How does a small protein grip a surface made mostly of long, flexible, charged side chains? That is the problem posed by a helical patch on a putative bacterial pre-16S rRNA nuclease. The site is crowded with arginines and lysines, all comfortable in water, and a binder has to offer them something better.

The target sequence: MPAPGNRRAHGIHPRRSARLPGGPPGPSVRVLGVDFGLRHLGIAVSDETAMLATPLRVLRIASVREAPEAVTDAAEKAGAGSIVVGVPLGLEGEERRKEVRRVERFAHALRKRSGLEVFLVDESLSTREAGRQGHAQAAAVILQRWLDRPRTSKGAKA

The starting design, a 94-residue minibinder: QVFFFRFGGMKVYFEVKDDGSVKLDPSEFSSVEELKEWIAENGSEEEILQAAKDVVEDIVEEYGPDGVPERTLEYVRNFFKEVLEEYLKRKAAQ

Folding the sequences together gives this model.
């Protein structure tokens, strides 16, 4: 098979100059973490390699109706390609059903508005402890636990 | 605004549009009528009433008790009324 063009790219280190200054970032692997609440949204973001979660901020909302737009805006500004939302643990009965329904409505609306994948994960005792320090800290714990799982099982199917 | 009710392991989503009209996604069924018939055949009175209660509670929480569009309430009431009537009809025929 004749090789068209044996163009010798110059052999100086390939790809050192791969990206234009100020251009858009490459394909996003950043993940946004969300601690969902009725009046506050805790936001955390991963680095661009999706290895480390960092608390970002707390968004105040007048109603949960505002949450999908607010989180969509935060994800866009952070360059996130997907979103993780915590589902509270430790609630029982009617209170848990009501809270789970709120999170599910939020996630559904968020998927539709953002066009991003949204994953729901059960919170941990560590998530609750972090929440005493603030909503953004809880979001970071939620996000970090998510990041740690997919990395160690790359290629495996759940 | 998007809402849902849960019946068994199934979630049925619907959208309340700006004018108060409702667009219900019949999920795995070919029509809303088929969905209603399935619920009536496979549900219990308690499950149907709980689903209605959950939906109304969520809508009132979103809009406030005085802010819910009349078209929305009418749709939701009629949907669950028809499901319950079909359920009771089937039970009485036994």
């Amino acid at each position: 098979m004749p090789a068209p063009g044996n163009r010798r790219a110059h052999g100086i280190h390939p790809r050192r100059s791969a990206r234009l200054p100020g251009g858009p970032p490459g394909p996003s692997v950043r993940v946004l973490g969300v601690d969902f609440g009725l009046r506050h949204l805790g936001i955390a973001v991963s680095d661009e390699t999706a290895m480390l979660a960092t608390p970002l901020r707390v968004l105040r909302i007048a109603s949960v109706r505002e949450a999908p737009e607010a989180v969509t805006d935060a994800a866009e500004k952070a360059g996130a390609g997907s979103i993780v939302v915590g589902v509270p643990l430790g609630l029982e009965g009617e209170e848990r059903r009501k809270e789970v329904r709120r999170v599910e409505r939020f996630a559904h609306a968020l998927r539709k508005r953002s066009g991003l994948e949204v994953f729901l994960v059960d919170e941990s005792l560590s998530t609750r402890e972090a929440g005493r320090q603030g909503h953004a800290q809880a979001a970071a714990v939620i996000l970090q636990r998510w990041l740690d799982r997919p990395r160690t099982s790359k290629g495996a199917k759940a | 605004q998007v809402f849902f009710f849960r019946f068994g392991g199934m979630k049925v989503y619907f959208e309340v549009k700006d004018d108060g009209s409702v667009k219900l996604d019949p999920s795995e069924f070919s029509s809303v009528e088929e969905l209603k018939e399935w619920i009536a055949e496979n549900g219990s009175e308690e499950e149907i009433l709980q689903a209605a209660k959950d939906v109304v509670e969520d809508i009132v929480e979103e809009y406030g008790p005085d802010g819910v569009p009349e078209r929305t309430l009418e749709y939701v009431r009629n949907f669950f009324k028809e499901v319950l009537e079909e359920y009771l009809k089937r039970k009485a025929a036994q």

Every structure and outcome here is computed, so however reasonable an effect on binding looks, it has not been measured. Each variant is made from the best design so far, called the reference, and compared with it. Swaps are always in the binder.

What does Val2Tyr do in the binder's first strand? The starting design has no reliable placement on the target, so the valine has no contacts to assign.

Prediction: The swap is computed to be highly favorable, and this variant becomes the reference. Tyr2 lies against the target's His108, Ala109 and Lys112. Its broad ring probably covers this less charged spot in a way that valine cannot.

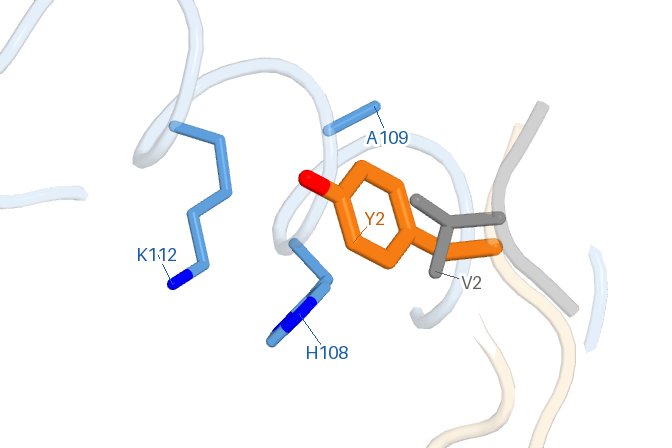
Val2Tyr beside target His108, Ala109 and Lys112, with the old side chain gray, the new one orange and target residues blue. These views use one predicted model apiece and draw its polar contacts as dashes; the description keeps to bonds found in a majority of the models.

What happens with Tyr13Asn, Asp54Glu and Asp58Leu? Tyr13, in the second strand, rests on target His108. In the second helix, Asp54 forms salt bridges with target Arg97 and Arg101, while Asp58 pairs with Arg101 and touches Arg105.

Prediction: Predicted affinity falls sharply, and the binder can no longer be placed with confidence. Losing a ring and an acid may both matter, but their effects cannot be separated.

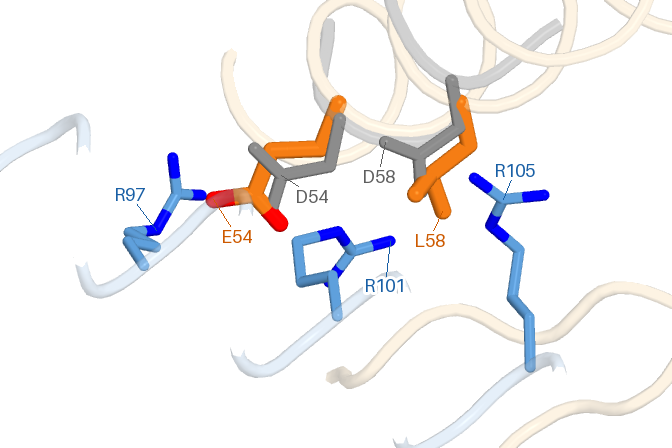
Asp54Glu and Asp58Leu overlaid on the reference pose, with target Arg97, Arg101 and Arg105.

How about Lys11Phe, Tyr13Ala and Asp58Asn? Lys11, in the second strand, forms a salt bridge with target Glu104. The other two positions meet target His108, Arg101 and Arg105 as before.

Prediction: This set is computed to be strongly unfavorable, leaving no dependable pose. Asparagine keeps the shape of aspartate without its charge, so lost salt bridges at positions 11 and 58 are plausible causes, as is the missing tyrosine.

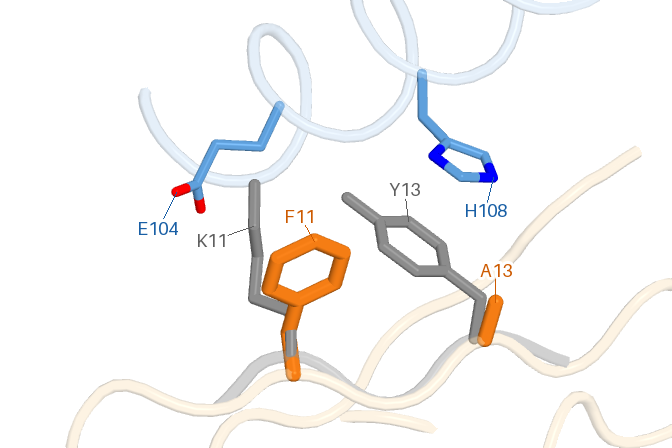
Lys11Phe and Tyr13Ala overlaid on the reference pose, with target Glu104 and His108.

Does Asp25Glu make a difference? This aspartate sits in a binder loop and has no lasting contact with the target.

Prediction: Predicted affinity is essentially unchanged, and the swap is not kept. The longer side chain does reach the target, making a hydrogen bond to His108 and a salt bridge with Lys112. Elsewhere, binder Asp58 settles against target Arg101, while binder Tyr63 loses its packing against Arg65. The gains and losses may cancel.

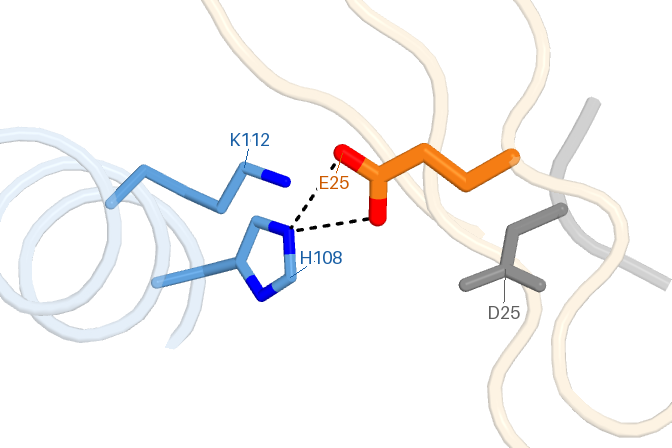
Asp25Glu with target His108 and Lys112.

What follows from Phe3Tyr, Gln50Glu and Glu62Gln? Phe3, in the first strand, lies against target Arg105. In the second helix, Gln50 grazes target Arg97, and Glu62 forms salt bridges with Arg65 and Arg105.

Prediction: Predicted affinity falls. Tyr3 retains the Arg105 contact and Glu50 gains a salt bridge with Arg97, but Gln62 only brushes target Val64, Arg65 and Arg105. The charge removed at position 62 seems to be worth more than the one added at 50.

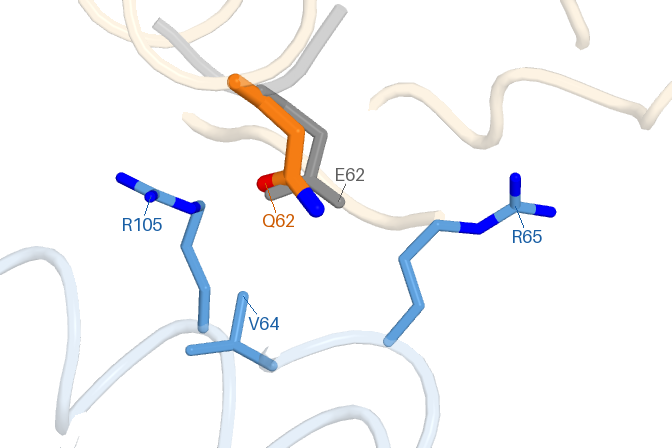
Glu62Gln with target Val64, Arg65 and Arg105.

Where do Lys11Arg, Tyr13Gln and Asp58Trp lead? On the target, the lysine pairs with Glu104, the tyrosine touches His108, and the aspartate meets Arg101 and Arg105.

Prediction: They lead to a steep fall in predicted affinity and an uncertain placement. Arginine preserves the charge at position 11, so suspicion rests more on the lost ring at 13 and the bulky, neutral tryptophan at 58.

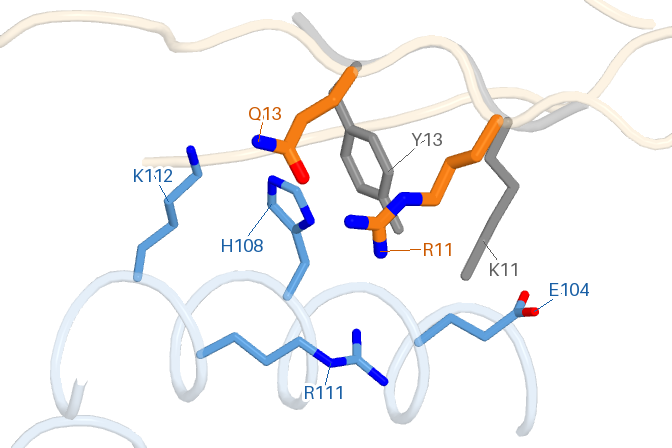
Lys11Arg and Tyr13Gln overlaid on the reference pose, with target Glu104, His108, Arg111 and Lys112.

What if Lys11Tyr, Asp25Glu and Val60Ile come together? Lys11 has its salt bridge to target Glu104, while neither Asp25 nor Val60, in the second helix, keeps hold of the target.

Prediction: The combination is computed to be favorable, and all three swaps enter the reference. Tyr11 leans on Glu104 and hydrogen bonds to it, Glu25 again reaches target His108 and Lys112, and Ile60 stays out of the interface. The binder shifts, losing the salt bridge from its Arg6 to Glu104 and the packing of its Tyr63 against Arg65. Since Asp25Glu alone was neutral, the gain likely involves the other swaps or the three in concert.

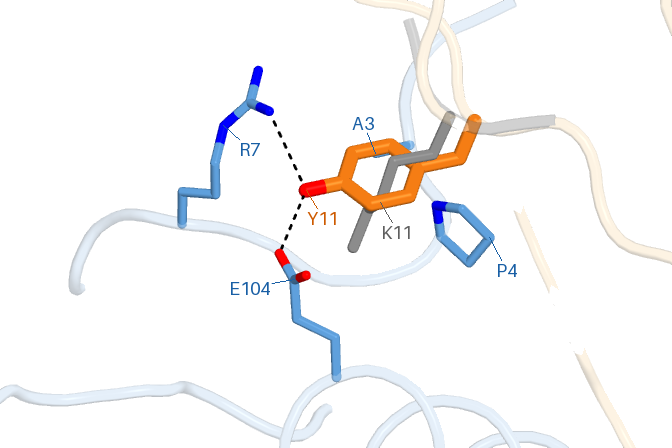
Lys11Tyr with target Ala3, Pro4, Arg7 and Glu104.

How does this reference respond to Phe3Val, Arg6Glu and Asp58Ile? Phe3 touches target Arg105, and Arg6, in the first strand, now lacks a steady partner. Asp58 lies against target Arg101 and Arg105, forming a salt bridge with the former.

Prediction: Predicted affinity falls a long way, and no pose is trustworthy. An extra acid on the strand apparently cannot make up for a smaller side chain at 3 and a lost acid at 58, and it may do harm itself near target Glu104.

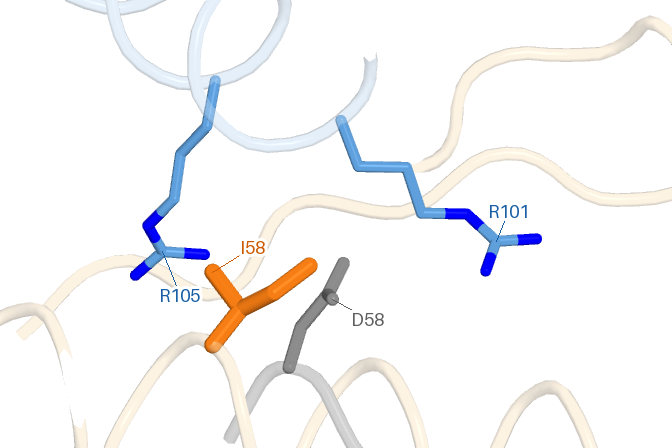
Asp58Ile with target Arg101 and Arg105.

What does Tyr63Leu do by itself? This tyrosine in the second helix makes only glancing contact with target Arg65.

Prediction: The swap is computed to be unfavorable. Leu63 has no lasting target contact, and the pose moves. Binder Asp58 and Glu61 gain salt bridges with target Arg105 and Lys98, respectively, while binder Asp54 loses its packing against Arg101. The tyrosine may help set the binder's position, though the contacts alone do not explain the result.

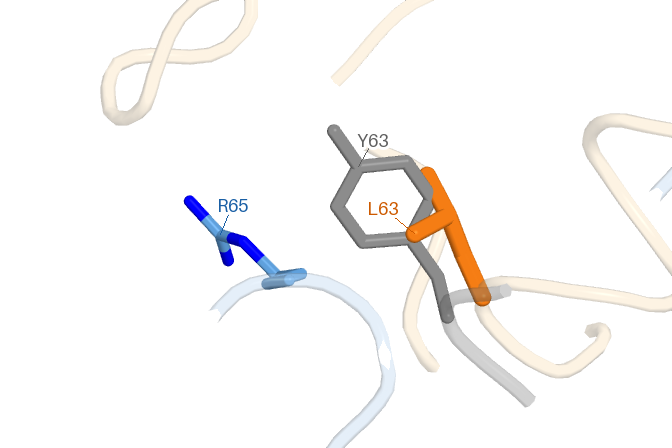
Tyr63Leu with target Arg65.

And Asp66Glu? This aspartate lies in a binder loop, without a regular partner on the target.

Prediction: Predicted affinity holds about level, and the reference stays. Glu66 also finds no partner, as might be expected of a conservative swap away from the interface. A hydrogen bond appears between binder Gln1 and target Arg105, to no clear benefit.

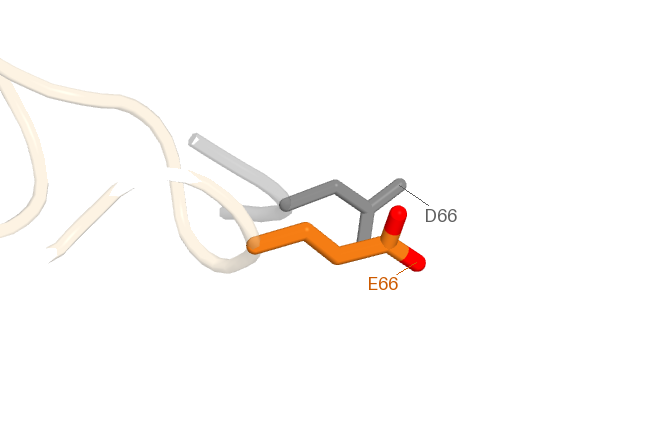
Asp66Glu, with no target residue near enough to draw.

What comes of Phe5Asp, Asp54Trp and Glu62Tyr? Phe5, in the first strand, does not steadily engage the target. Asp54 pairs with target Arg97 and Arg101, and Glu62 with Arg65 and Arg105.

Prediction: The variant is computed to be very unfavorable and cannot be reliably positioned. Aromatic rings are probably poor substitutes for these acids, and a charge in place of Phe5 could also disturb the binder's fold.

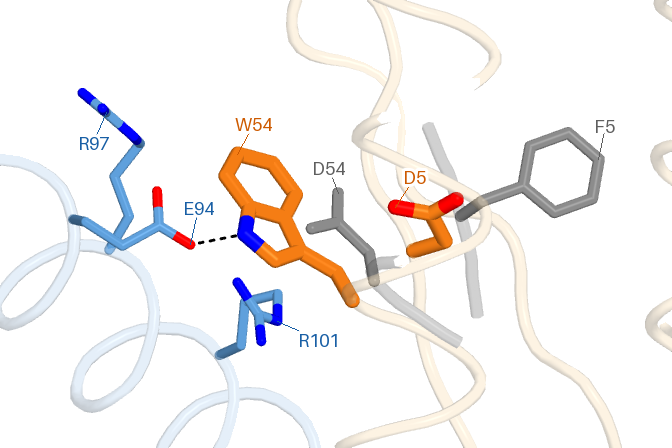
Asp54Trp and Phe5Asp with target Glu94, Arg97 and Arg101.

How do Tyr13Ile, Asp54Ser and Asp58Leu fare? The tyrosine sits against target His108, and the two aspartates between them meet Arg97, Arg101 and Arg105.

Prediction: Predicted affinity falls heavily, and confidence in the pose goes with it. Neither new helix residue can form a salt bridge, which is a likely cause. Tyr13 has only ever changed alongside Asp58, so its own importance remains unresolved.

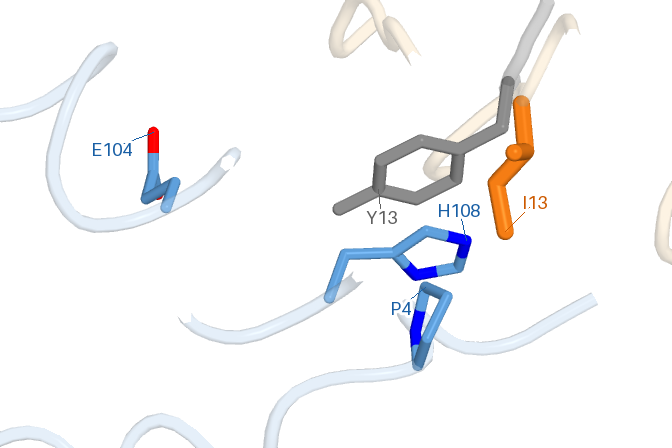
Tyr13Ile overlaid on the reference pose, with target Pro4, Glu104 and His108.

What is the effect of Gln1Asp, Phe7Ile and Tyr11Ile? In the first strand, Gln1 rests against target Arg65 and Phe7 has no persistent target contact. Tyr11 touches and hydrogen bonds to target Glu104.

Prediction: Predicted affinity rises, and the reference takes on all three swaps. Asp1 forms a salt bridge with Arg65, while neither isoleucine steadily meets the target. In the shifted pose, binder Arg6 regains its salt bridge with Glu104, and binder Glu25 and Gln50 nestle against target His108 and Arg97, respectively. The new charge pairs may outweigh the lost tyrosine contacts, but no single swap can claim the gain.

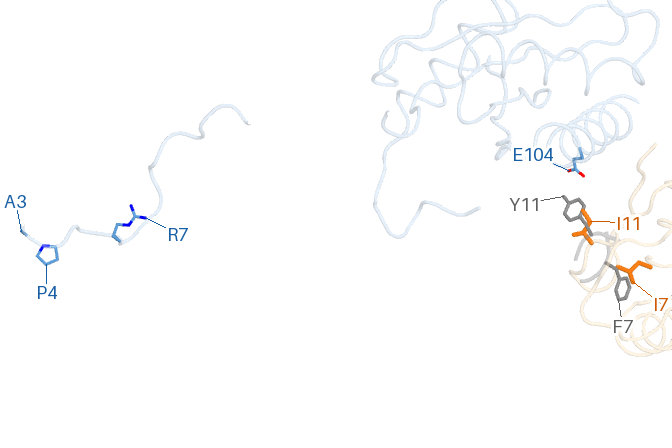
Tyr11Ile and Phe7Ile with target Ala3, Pro4, Arg7 and Glu104.

What about Phe3Trp, Arg6Phe and Glu62Lys? Phe3 contacts target Arg105, Arg6 pairs with Glu104, and Glu62 bridges Arg65 and Arg105.

Prediction: These swaps are computed to be severely unfavorable, with no convincing placement left. Lysine at 62 would put a positive charge beside two arginines, so repulsion is a reasonable guess. The lost charge at 6 and the larger ring at 3 may add to the cost.

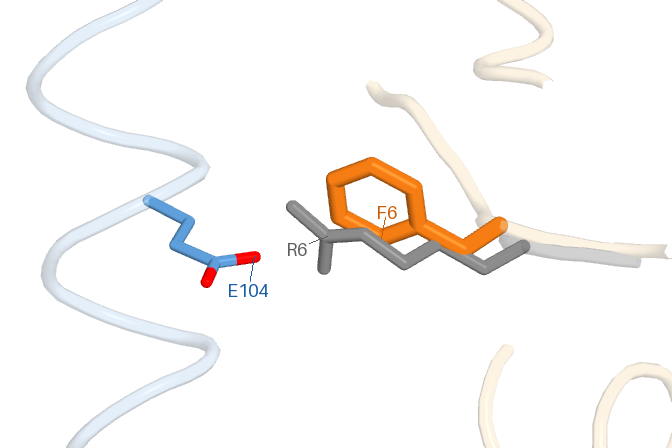
Arg6Phe overlaid on the reference pose, with target Glu104.

How does Glu25Phe play out? The loop glutamate lies against target His108, hydrogen bonds to it, and forms a salt bridge with Lys112.

Prediction: There is a large fall in predicted affinity. Phe25 makes no stable target contact, binder Tyr2 slips off target Ala109, and binder Glu61 loses its packing against Arg102. Aspartate also lacked contacts here at no evident cost in an earlier reference, so the bulky, nonpolar ring itself may be part of the trouble.

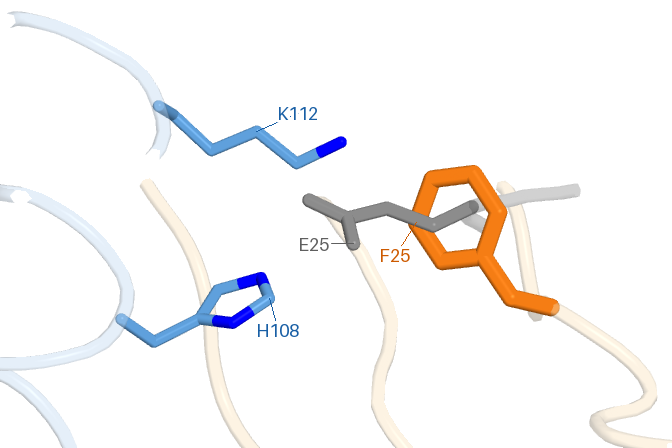
Glu25Phe with target His108 and Lys112.

The best design overall carries Gln1Asp, Val2Tyr, Phe7Ile, Lys11Ile, Asp25Glu and Val60Ile relative to the start. Its predicted affinity is far higher, and its interface is modelled with confidence.

Its sequence: DYFFFRIGGMIVYFEVKDDGSVKLEPSEFSSVEELKEWIAENGSEEEILQAAKDVVEDIIEEYGPDGVPERTLEYVRNFFKEVLEEYLKRKAAQ

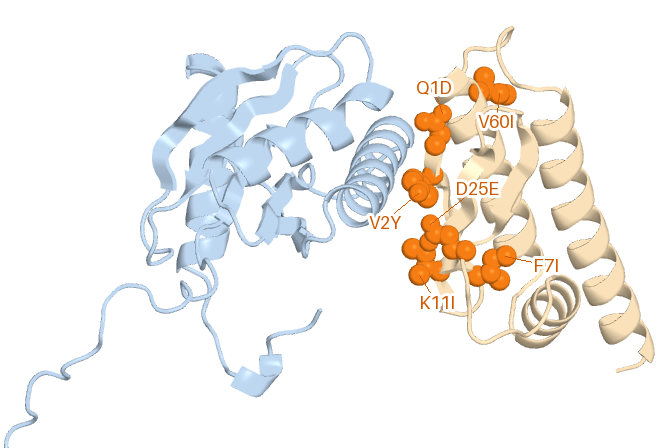
The whole final complex, with the target pale blue, the binder pale orange and side chains that differ from the start as orange spheres.

For this target, the predictions favor an aromatic strand beside an acidic helix. On the strand, tyrosine at position 2 is the clearest single gain, covering target His108, Ala109 and Lys112. Binder Phe3 lies against target Arg105, and Phe4 against Arg101, Glu104 and Arg105, with backbone hydrogen bonds at positions 2 and 4. Binder Tyr13 adds a ring at His108 from the next strand.

On the helix, the favored side chains are acids at 54, 58, 61 and 62, facing target Arg65, Arg97, Arg101, Arg102 and Arg105, though the evidence comes from combined swaps and, for 61, from the modelled structure alone. Around them, binder Asp1 and Glu25 meet target Arg65 and Lys112, while binder Arg6 and Lys53 answer target Glu104 and Glu94.

The predictions argue against neutralizing or reversing the acids at 54, 58 and 62, putting phenylalanine at 25, or trading Tyr63 for leucine. They also caution against judging a swap by its new salt bridges, since several variants gain these without any rise in predicted affinity.